The starting design is a 94-residue helical minibinder set against a nucleotidyltransferase domain-containing protein from Bacillales.

Target sequence: MTAIKSSQLDFVVNVMKDFKYPWLFAGGWSIDLGIGKVTRDHEDVDICIFREHALEVLLYFSEWTIYVAIPGEGRLELCQTLKDLDPPRYGLHLHRDHDFIEILLTDRSEDNILFRKNHHISMNYKQFVQEDSLNRKYVAPEW

Starting binder: MSEEVRERIREVIREIIRILEEGKTKEEALKLAEKFLEKYNEERKEYFKEFIEAYEKGNKVAAFVFVKKFLESKFGDAVTYDTLKEVAEYILKQ

Structure prediction before any mutation:
């Protein structure tokens, strides 16, 4: 099985190398990692971090400019406090110079990952977290 | 990093938190900080002033960046993730 090679993925692995909590590739890249091949052009890299670690995100990315996406309004606000990241907000846009990463805050209760739009839908942590042959973790593509 | 240096950083952080707790406005906080700041050079005093201004305006992320710069300017690489966590929690959860 051939591992996907991408400078976008390598960049994010390097940025996240000292982050001490679970993080996973998400969005379009999680699909391609699950398939084992690149199926389209990707503009951006999405990663998943659990919401209970939102403070650690702000600490880790303190030198980046962080915006939070406002659900249903098609706009961004500058993140000024941890409370700005409370639900229903979940999407962070992180900028430093010309670099960009998107973080999707994901809710969980113990080992059950909760679907954002309906917390009655859940997936077990072991099923949710997938790993490729280069030990890159990604969100299960069926999520 | 020596435990003595780590404890010195914690002492500075406790004083910073005390200034924020007791100073309800920018002016009150800066007045409370006058004696604390006497031993710091102008660059560090400016970081601290910017920290207080951002904090009182409600931009807690910016306030955290400036207090981090204040601490790093004094203690360098001894300022670590673990030493910053308490002040980060205090500032960012406001």
């Amino acid at each position: 099985m051939t591992a996907i090679k991408s400078s976008q993925l390598d960049f994010v692995v390097n940025v996240m190398k000292d982050f001490k909590y679970p993080w996973l590739f998400a969005g379009g890249w999680s699909i391609d990692l699950g398939i084992g091949k690149v199926t389209r052009d990707h503009e951006d890299v999405d990663i998943c971090i659990f919401r209970e670690h939102a403070l650690e995100v702000l600490l880790y990315f303190s030198e980046w400019t962080i915006y939070v996406a406002i659900p249903g309004e098609g706009r961004l606000e500058l993140c000024q406090t941890l409370k700005d990241l409370d639900p229903p907000r979940y999407g962070l846009h992180l900028h430093r110079d010309h670099d960009f990463i998107e973080i999707l805050l994901t809710d969980r209760s113990e080992d059950n990952i909760l679907f954002r739009k309906n917390h009655h839908i859940s997936m077990n942590y072991k099923q949710f977290v997938q790993e490729d042959s280069l030990n890159r973790k990604y969100v299960a593509p069926e999520w | 990093m020596s435990e003595e240096v780590r404890e010195r950083i914690r002492e500075v952080i406790r004083e910073i938190i005390r200034i924020l707790e007791e100073g309800k406005t920018k002016e009150e906080a800066l007045k409370l900080a006058e004696k604390f700041l006497e031993k710091y050079n102008e660059e560090r005093k400016e970081y601290f002033k910017e920290f207080i201004e951002a904090y009182e305006k409600g931009n807690k992320v910016a306030a955290f960046v400036f207090v981090k710069k204040f601490l790093e300017s004094k203690f360098g690489d001894a300022v670590t993730y673990d030493t910053l966590k308490e002040v980060a929690e205090y500032i960012l959860k406001q």

The binder's fifth helix lays Tyr81, Leu84, Glu89, Leu92 and Lys93 across a hydrophobic patch formed by target Leu55, Leu59 and Leu82. On its fourth helix, Lys60 and Val61 make backbone hydrogen bonds with target Gln80, while Phe64 rests against target Leu59 and Ser62. Salt bridges join binder Lys68 to target Glu63 and binder Lys85 to target Glu56.

All structures and outcomes here are computed predictions, unverified by experiment. Each design is built from and compared with the baseline, the best design so far.

## Design 1: Arg44Gln and Lys85Leu

In which direction do Arg44Gln and Lys85Leu push predicted binding?

Prediction: Upward. Binder position 44, on the third helix, has no lasting target contact before or after. Position 85 trades its salt bridge with target Glu56 for a light touch on target Leu59. Leucine may suit that greasy neighbourhood, but neither mutation is tested alone. Both enter the baseline.

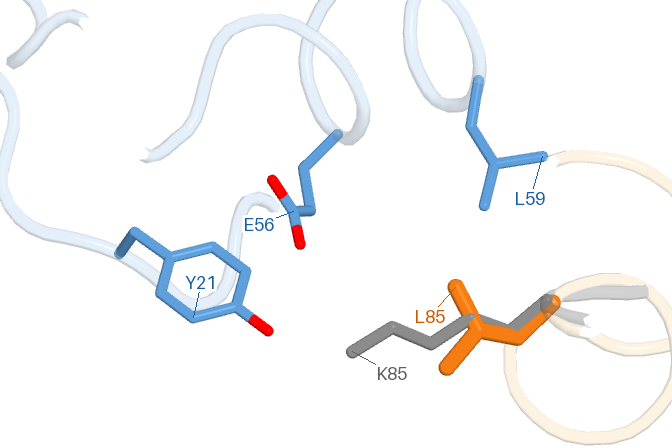
Lys85Leu near target Tyr21, Glu56 and Leu59, with the old side chain gray, the new one orange and target residues blue. Dashes in these pictures mark polar contacts in a single prediction; the description keeps to bonds found in a majority of the models.

## Design 2: Leu85Ala and Ala88Gly

Are Leu85Ala and Ala88Gly expected to improve or worsen binding?

Prediction: They worsen it greatly. In the baseline, both binder residues graze target Leu59, and Ala88 also reaches target Leu55. With both trimmed, the binder cannot be placed reliably. Lost hydrophobic surface and glycine's tendency to loosen helices are plausible causes.

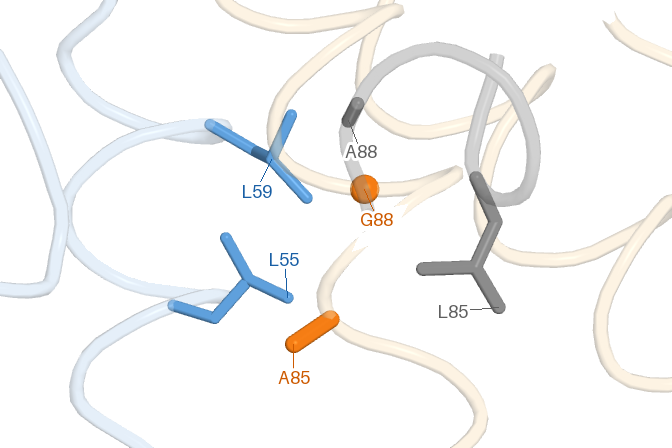
Leu85Ala and Ala88Gly beside target Leu55 and Leu59.

## Design 3: Lys68Arg and Glu89Asp

Do Lys68Arg and Glu89Asp strengthen modelled binding?

Prediction: No, it gets much weaker. Binder Lys68 pairs with target Glu63 and binder Glu89 leans on target Leu55, but the variant has no trustworthy bound arrangement. Both charges are preserved, so shape or aspartate's poorer fit in helices may matter.

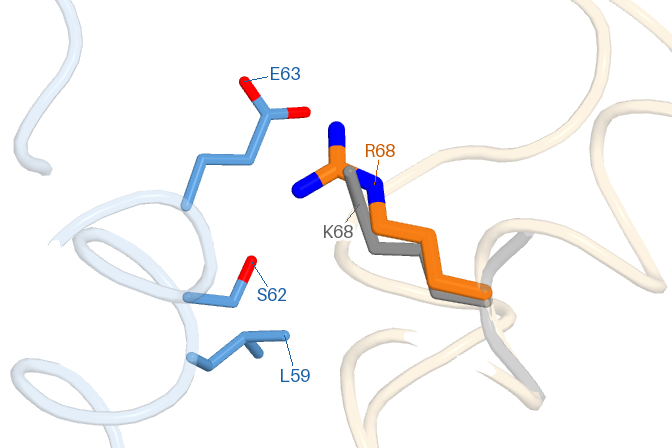
Lys68Arg, overlaid on the earlier design's pose, with target Leu59, Ser62 and Glu63.

## Design 4: Leu84Trp

Does Leu84Trp leave predicted binding unchanged?

Prediction: No, it drops sharply. Binder Leu84 sits against target Leu59, and with tryptophan there, no convincing complex emerges. The large ring system probably cannot fit the space that leucine fills.

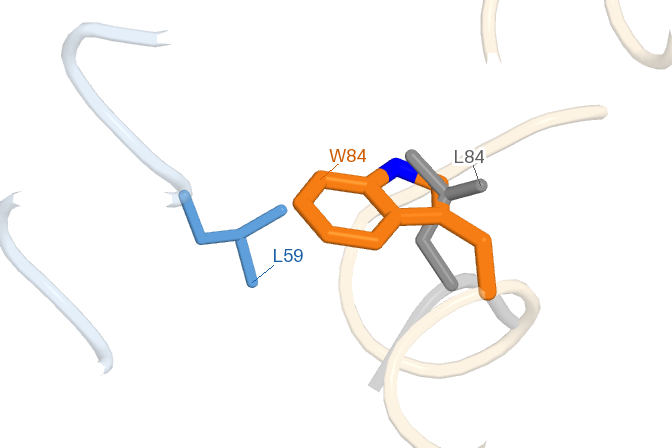
Leu84Trp, overlaid on the earlier design's pose, with target Leu59.

## Design 5: Val65Lys

Does computed binding rise after Val65Lys?

Prediction: Yes, substantially. On the binder's fourth helix, valine contacts target Ser62, whereas lysine brushes both Ser62 and Glu63. Elsewhere, binder Lys69 gains a salt bridge to target Glu63, and binder Leu92 settles against target Leu58. The benefit may come from extra positive charge near the glutamate and a better seating overall. Lys65 joins the baseline.

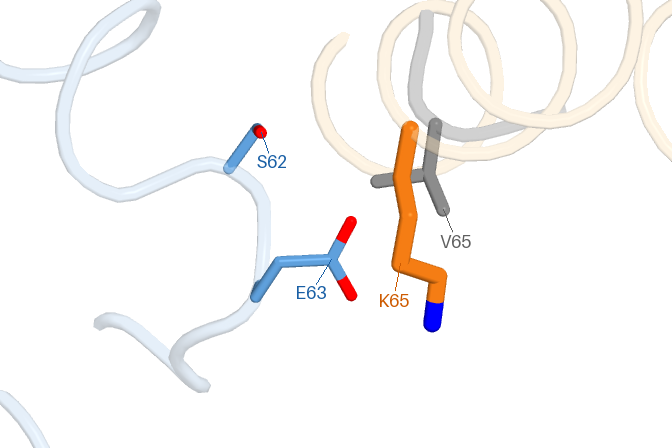
Val65Lys beside target Ser62 and Glu63.

## Design 6: Leu92Tyr

Is Leu92Tyr expected to make this a weaker binder?

Prediction: No, binding is about the same. Tyrosine still covers target Leu55 and Leu58 and lies against Leu82, though the backbone hydrogen bond to Leu82 disappears. Binder Lys69 and Tyr81 lose polar links to target Glu63 and Tyr21, while binder Lys68 and Lys93 pick up target Ser62 and Leu55. These shifts may cancel out. The baseline keeps leucine.

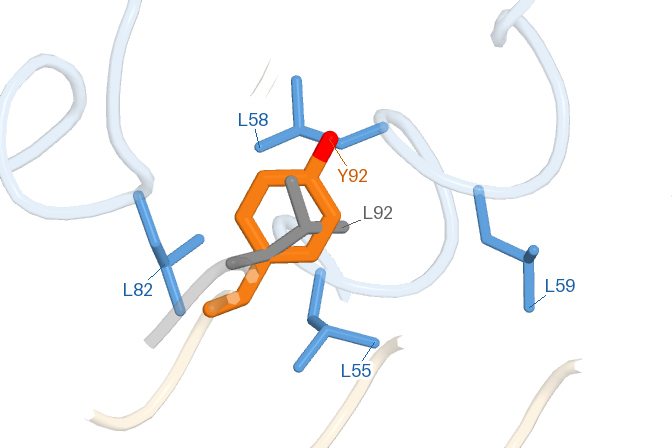
Leu92Tyr among target Leu55, Leu58, Leu59 and Leu82.

## Design 7: Gly58Met and Gln94His

Which way do Gly58Met and Gln94His move modelled binding?

Prediction: Steeply downward. Binder loop position 58 skims target Gln80 before and after, adding a faint contact with Thr81. At the binder's tip, position 94 loses its own faint contact with target Thr81. Such small changes do not explain the drop, though the loop may need glycine's backbone freedom.

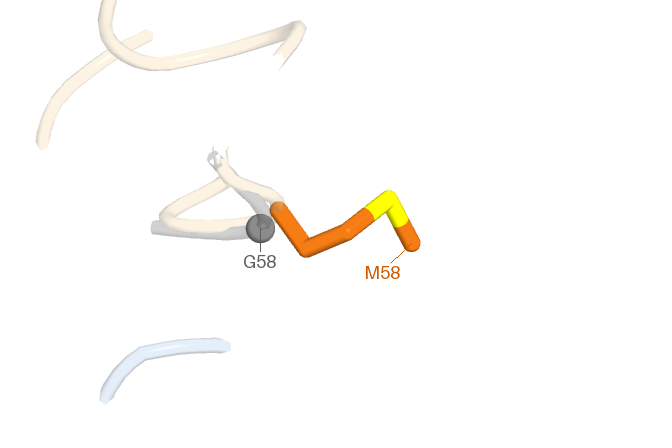
Gly58Met, with no target residue close enough to be drawn.

## Design 8: Lys69Arg

Does Lys69Arg improve or worsen predicted binding?

Prediction: It improves it. Arginine keeps this fourth-helix position's salt bridge to target Glu63. Binder Lys65 now rests more fully against that glutamate, while binder Lys68 lets go of it. The rearrangement may help, but the contacts give no clear cause. Arg69 is carried forward.

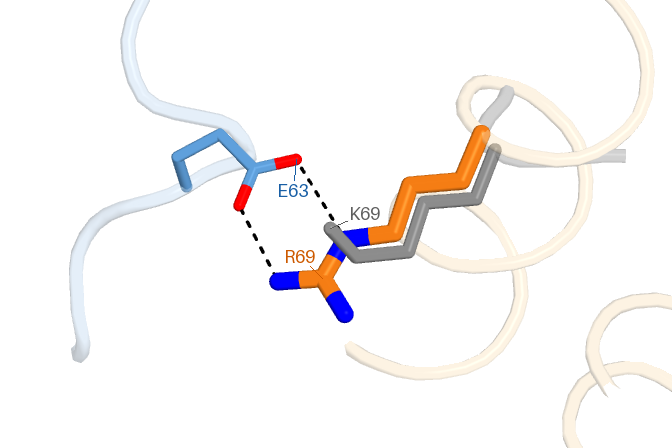
Lys69Arg beside target Glu63.

## Design 9: Arg69Glu

Does Arg69Glu strengthen computed binding?

Prediction: No, it stays about the same. The salt bridge gives way to a negative charge near target Glu63, which would normally be unfavorable. However, binder Lys68 resumes its pairing with Glu63, perhaps compensating. Binder Leu85 also closes on target Leu59, while binder Tyr81 and Asp82 lose target Glu56 and Lys20, respectively. Arginine stays in the baseline.

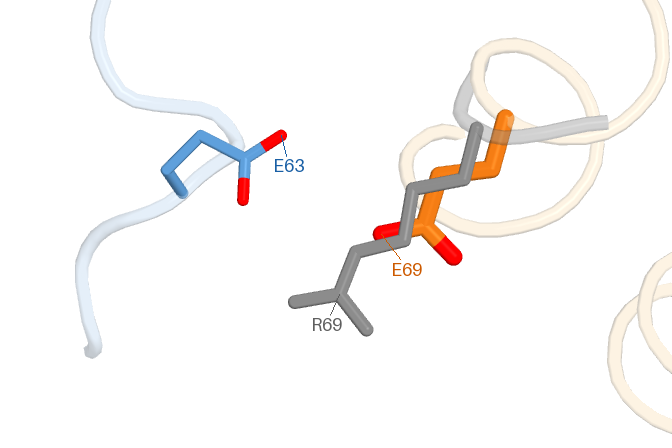
Arg69Glu beside target Glu63.

## Design 10: Lys65Val

Does Lys65Val leave modelled binding unchanged?

Prediction: No, it goes down a long way. Restoring valine keeps the contact with target Ser62 but gives up Glu63, and binder Tyr81 and Lys93 slip off target Glu56 and Leu82. Binder Lys68 regains its bridge to target Glu63 without rescuing the design. This reversal supports the value of lysine at position 65.

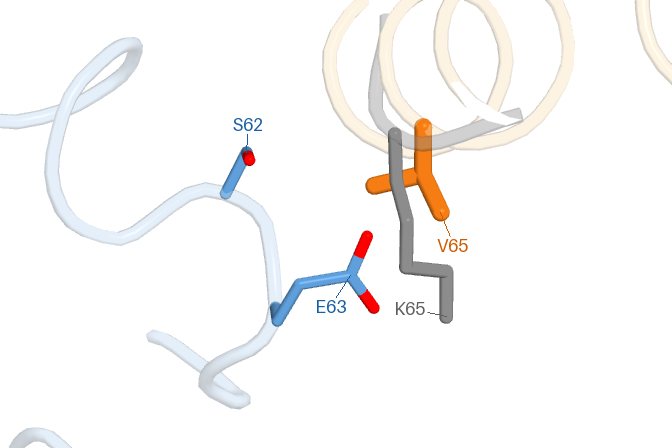
Lys65Val beside target Ser62 and Glu63.

## Design 11: Asn59Tyr and Ala88Gln

Does predicted binding rise after Asn59Tyr and Ala88Gln?

Prediction: No, it falls heavily. Binder loop position 59 stays against target Gln80. Binder Gln88 keeps alanine's contact with target Leu59 and presses on Leu55, hydrogen bonding to its backbone. Yet binder Leu92 loses target Leu58 and its backbone bond to Leu82, and binder Asp82 loses its salt bridge to target Lys20. Glutamine may wedge the fifth helix away, although the tyrosine could share the blame.

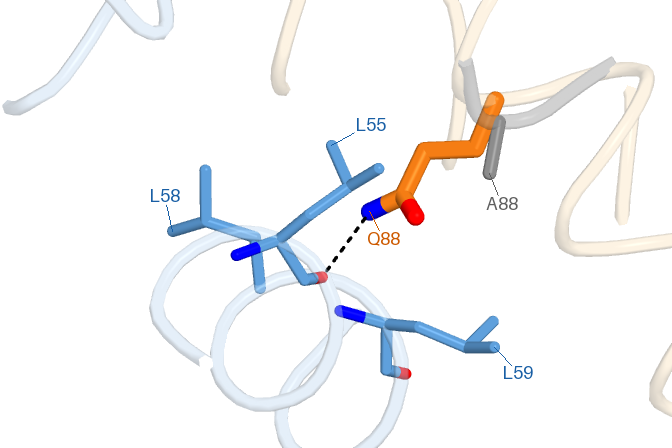
Ala88Gln beside target Leu55, Leu58 and Leu59.

## Design 12: Lys68Arg and Arg69Leu

Are Lys68Arg and Arg69Leu expected to make the binder weaker?

Prediction: Yes, weaker. Binder position 68 turns a glancing contact with target Ser62 into a hydrogen bond. Leucine at 69 cannot keep the salt bridge to target Glu63, and binder Lys65 also loses its close contact there. Leaving that glutamate poorly partnered likely outweighs the new bond.

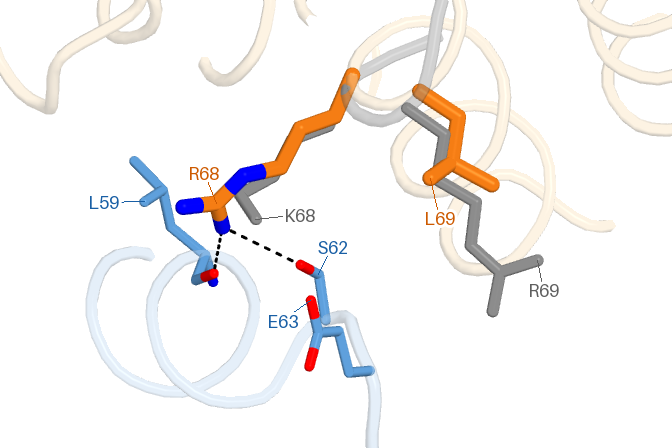
Lys68Arg and Arg69Leu near target Leu59, Ser62 and Glu63.

## Design 13: Lys60Tyr and Tyr81Met

In which direction do Lys60Tyr and Tyr81Met push computed binding?

Prediction: Nowhere much; it stays put. Binder position 60 retains its contact with target Thr81 and its bond to Gln80, which uses only backbone atoms. Methionine at 81 keeps target Leu59 but drops Lys20 and Glu56, and the backbone of binder Leu92 gains a hydrogen bond to target Thr81. Covering the leucine may be position 81's main job. Neither mutation is kept.

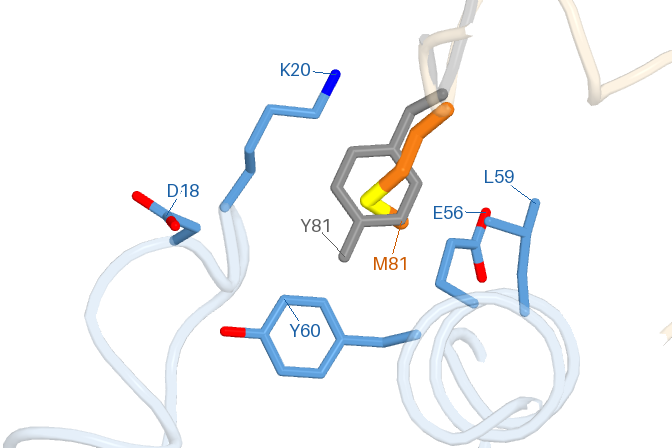
Tyr81Met near target Asp18, Lys20, Glu56, Leu59 and Tyr60.

## Design 14: Val61Lys

Does Val61Lys improve or worsen modelled binding?

Prediction: Neither; it looks neutral. Lysine keeps the backbone bond to target Gln80, exchanges target Cys79 for Leu58 and Ile66, and hydrogen bonds to the backbones of target Phe61, Ser62 and Trp64. The cost of taking a charged group out of water may offset those additions. The baseline retains valine.

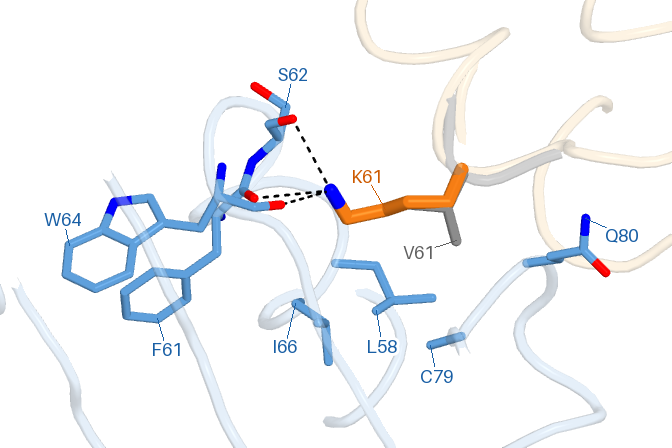
Val61Lys among target Leu58, Phe61, Ser62, Trp64, Ile66, Cys79 and Gln80.

## Design 15: Leu92Thr

Does Leu92Thr strengthen predicted binding?

Prediction: No, it gets far weaker. Threonine touches target Leu82 but loses the backbone bond to it, along with target Leu55 and Leu58. Binder Glu89 and Lys93 also come away from the patch. Since tyrosine is tolerated without that backbone bond, lost hydrophobic bulk is the likelier cause.

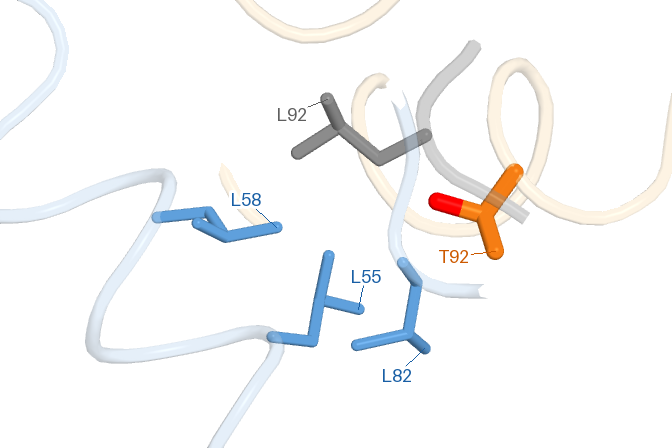
Leu92Thr beside target Leu55, Leu58 and Leu82.

## Design 16: Asn59Gln

Does Asn59Gln leave computed binding unchanged?

Prediction: No, it goes down. In the binder's loop, asparagine nestles against target Gln80, whereas glutamine only grazes it. Both carry an amide, so the extra length probably fits this spot less well.

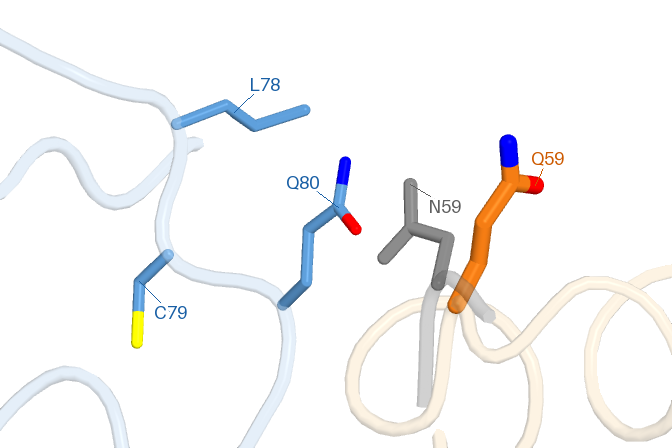
Asn59Gln near target Leu78, Cys79 and Gln80.

## What this target wants

The best design overall is Design 8, which carries Arg44Gln, Val65Lys, Lys69Arg and Lys85Leu. It is predicted to bind far better than the start, through a confidently modelled interface.

Final binder: MSEEVRERIREVIREIIRILEEGKTKEEALKLAEKFLEKYNEEQKEYFKEFIEAYEKGNKVAAFKFVKRFLESKFGDAVTYDTLLEVAEYILKQ

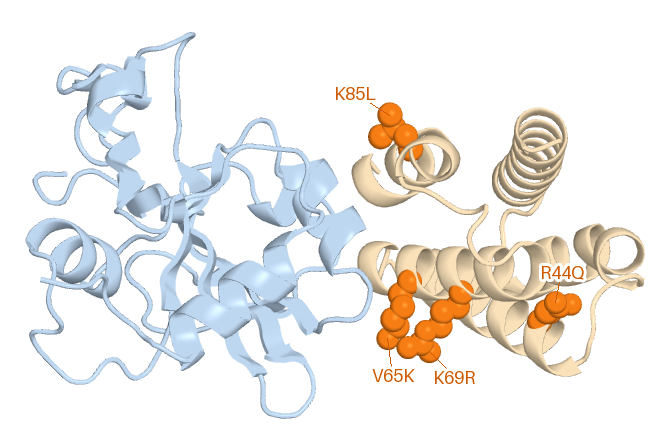
The whole final complex, with the target pale blue, the binder pale orange and side chains that differ from the start as orange spheres.

The predictions favor hydrophobic cover for target Leu55, Leu58 and Leu59. On the binder, that means retaining Phe64 and Leu84, with a sizeable side chain such as leucine or tyrosine at 92. Evidence from paired mutations also supports tyrosine or methionine at 81, leucine at 85 and alanine at 88.

Near target Glu63, they favor lysine at binder position 65 plus a salt-bridge partner, arginine at 69 in the best design, though Lys68 appears able to stand in. At target Gln80, they favor binder Asn59 and backbone hydrogen bonds from positions 60 and 61, which tolerate the replacements tried.

The binder changes to avoid are tryptophan at 84, threonine at 92, valine at 65 and glutamine at 59. Replacing Gly58, resizing Ala88 or shortening Glu89 also looks risky, although each is only tested alongside another mutation.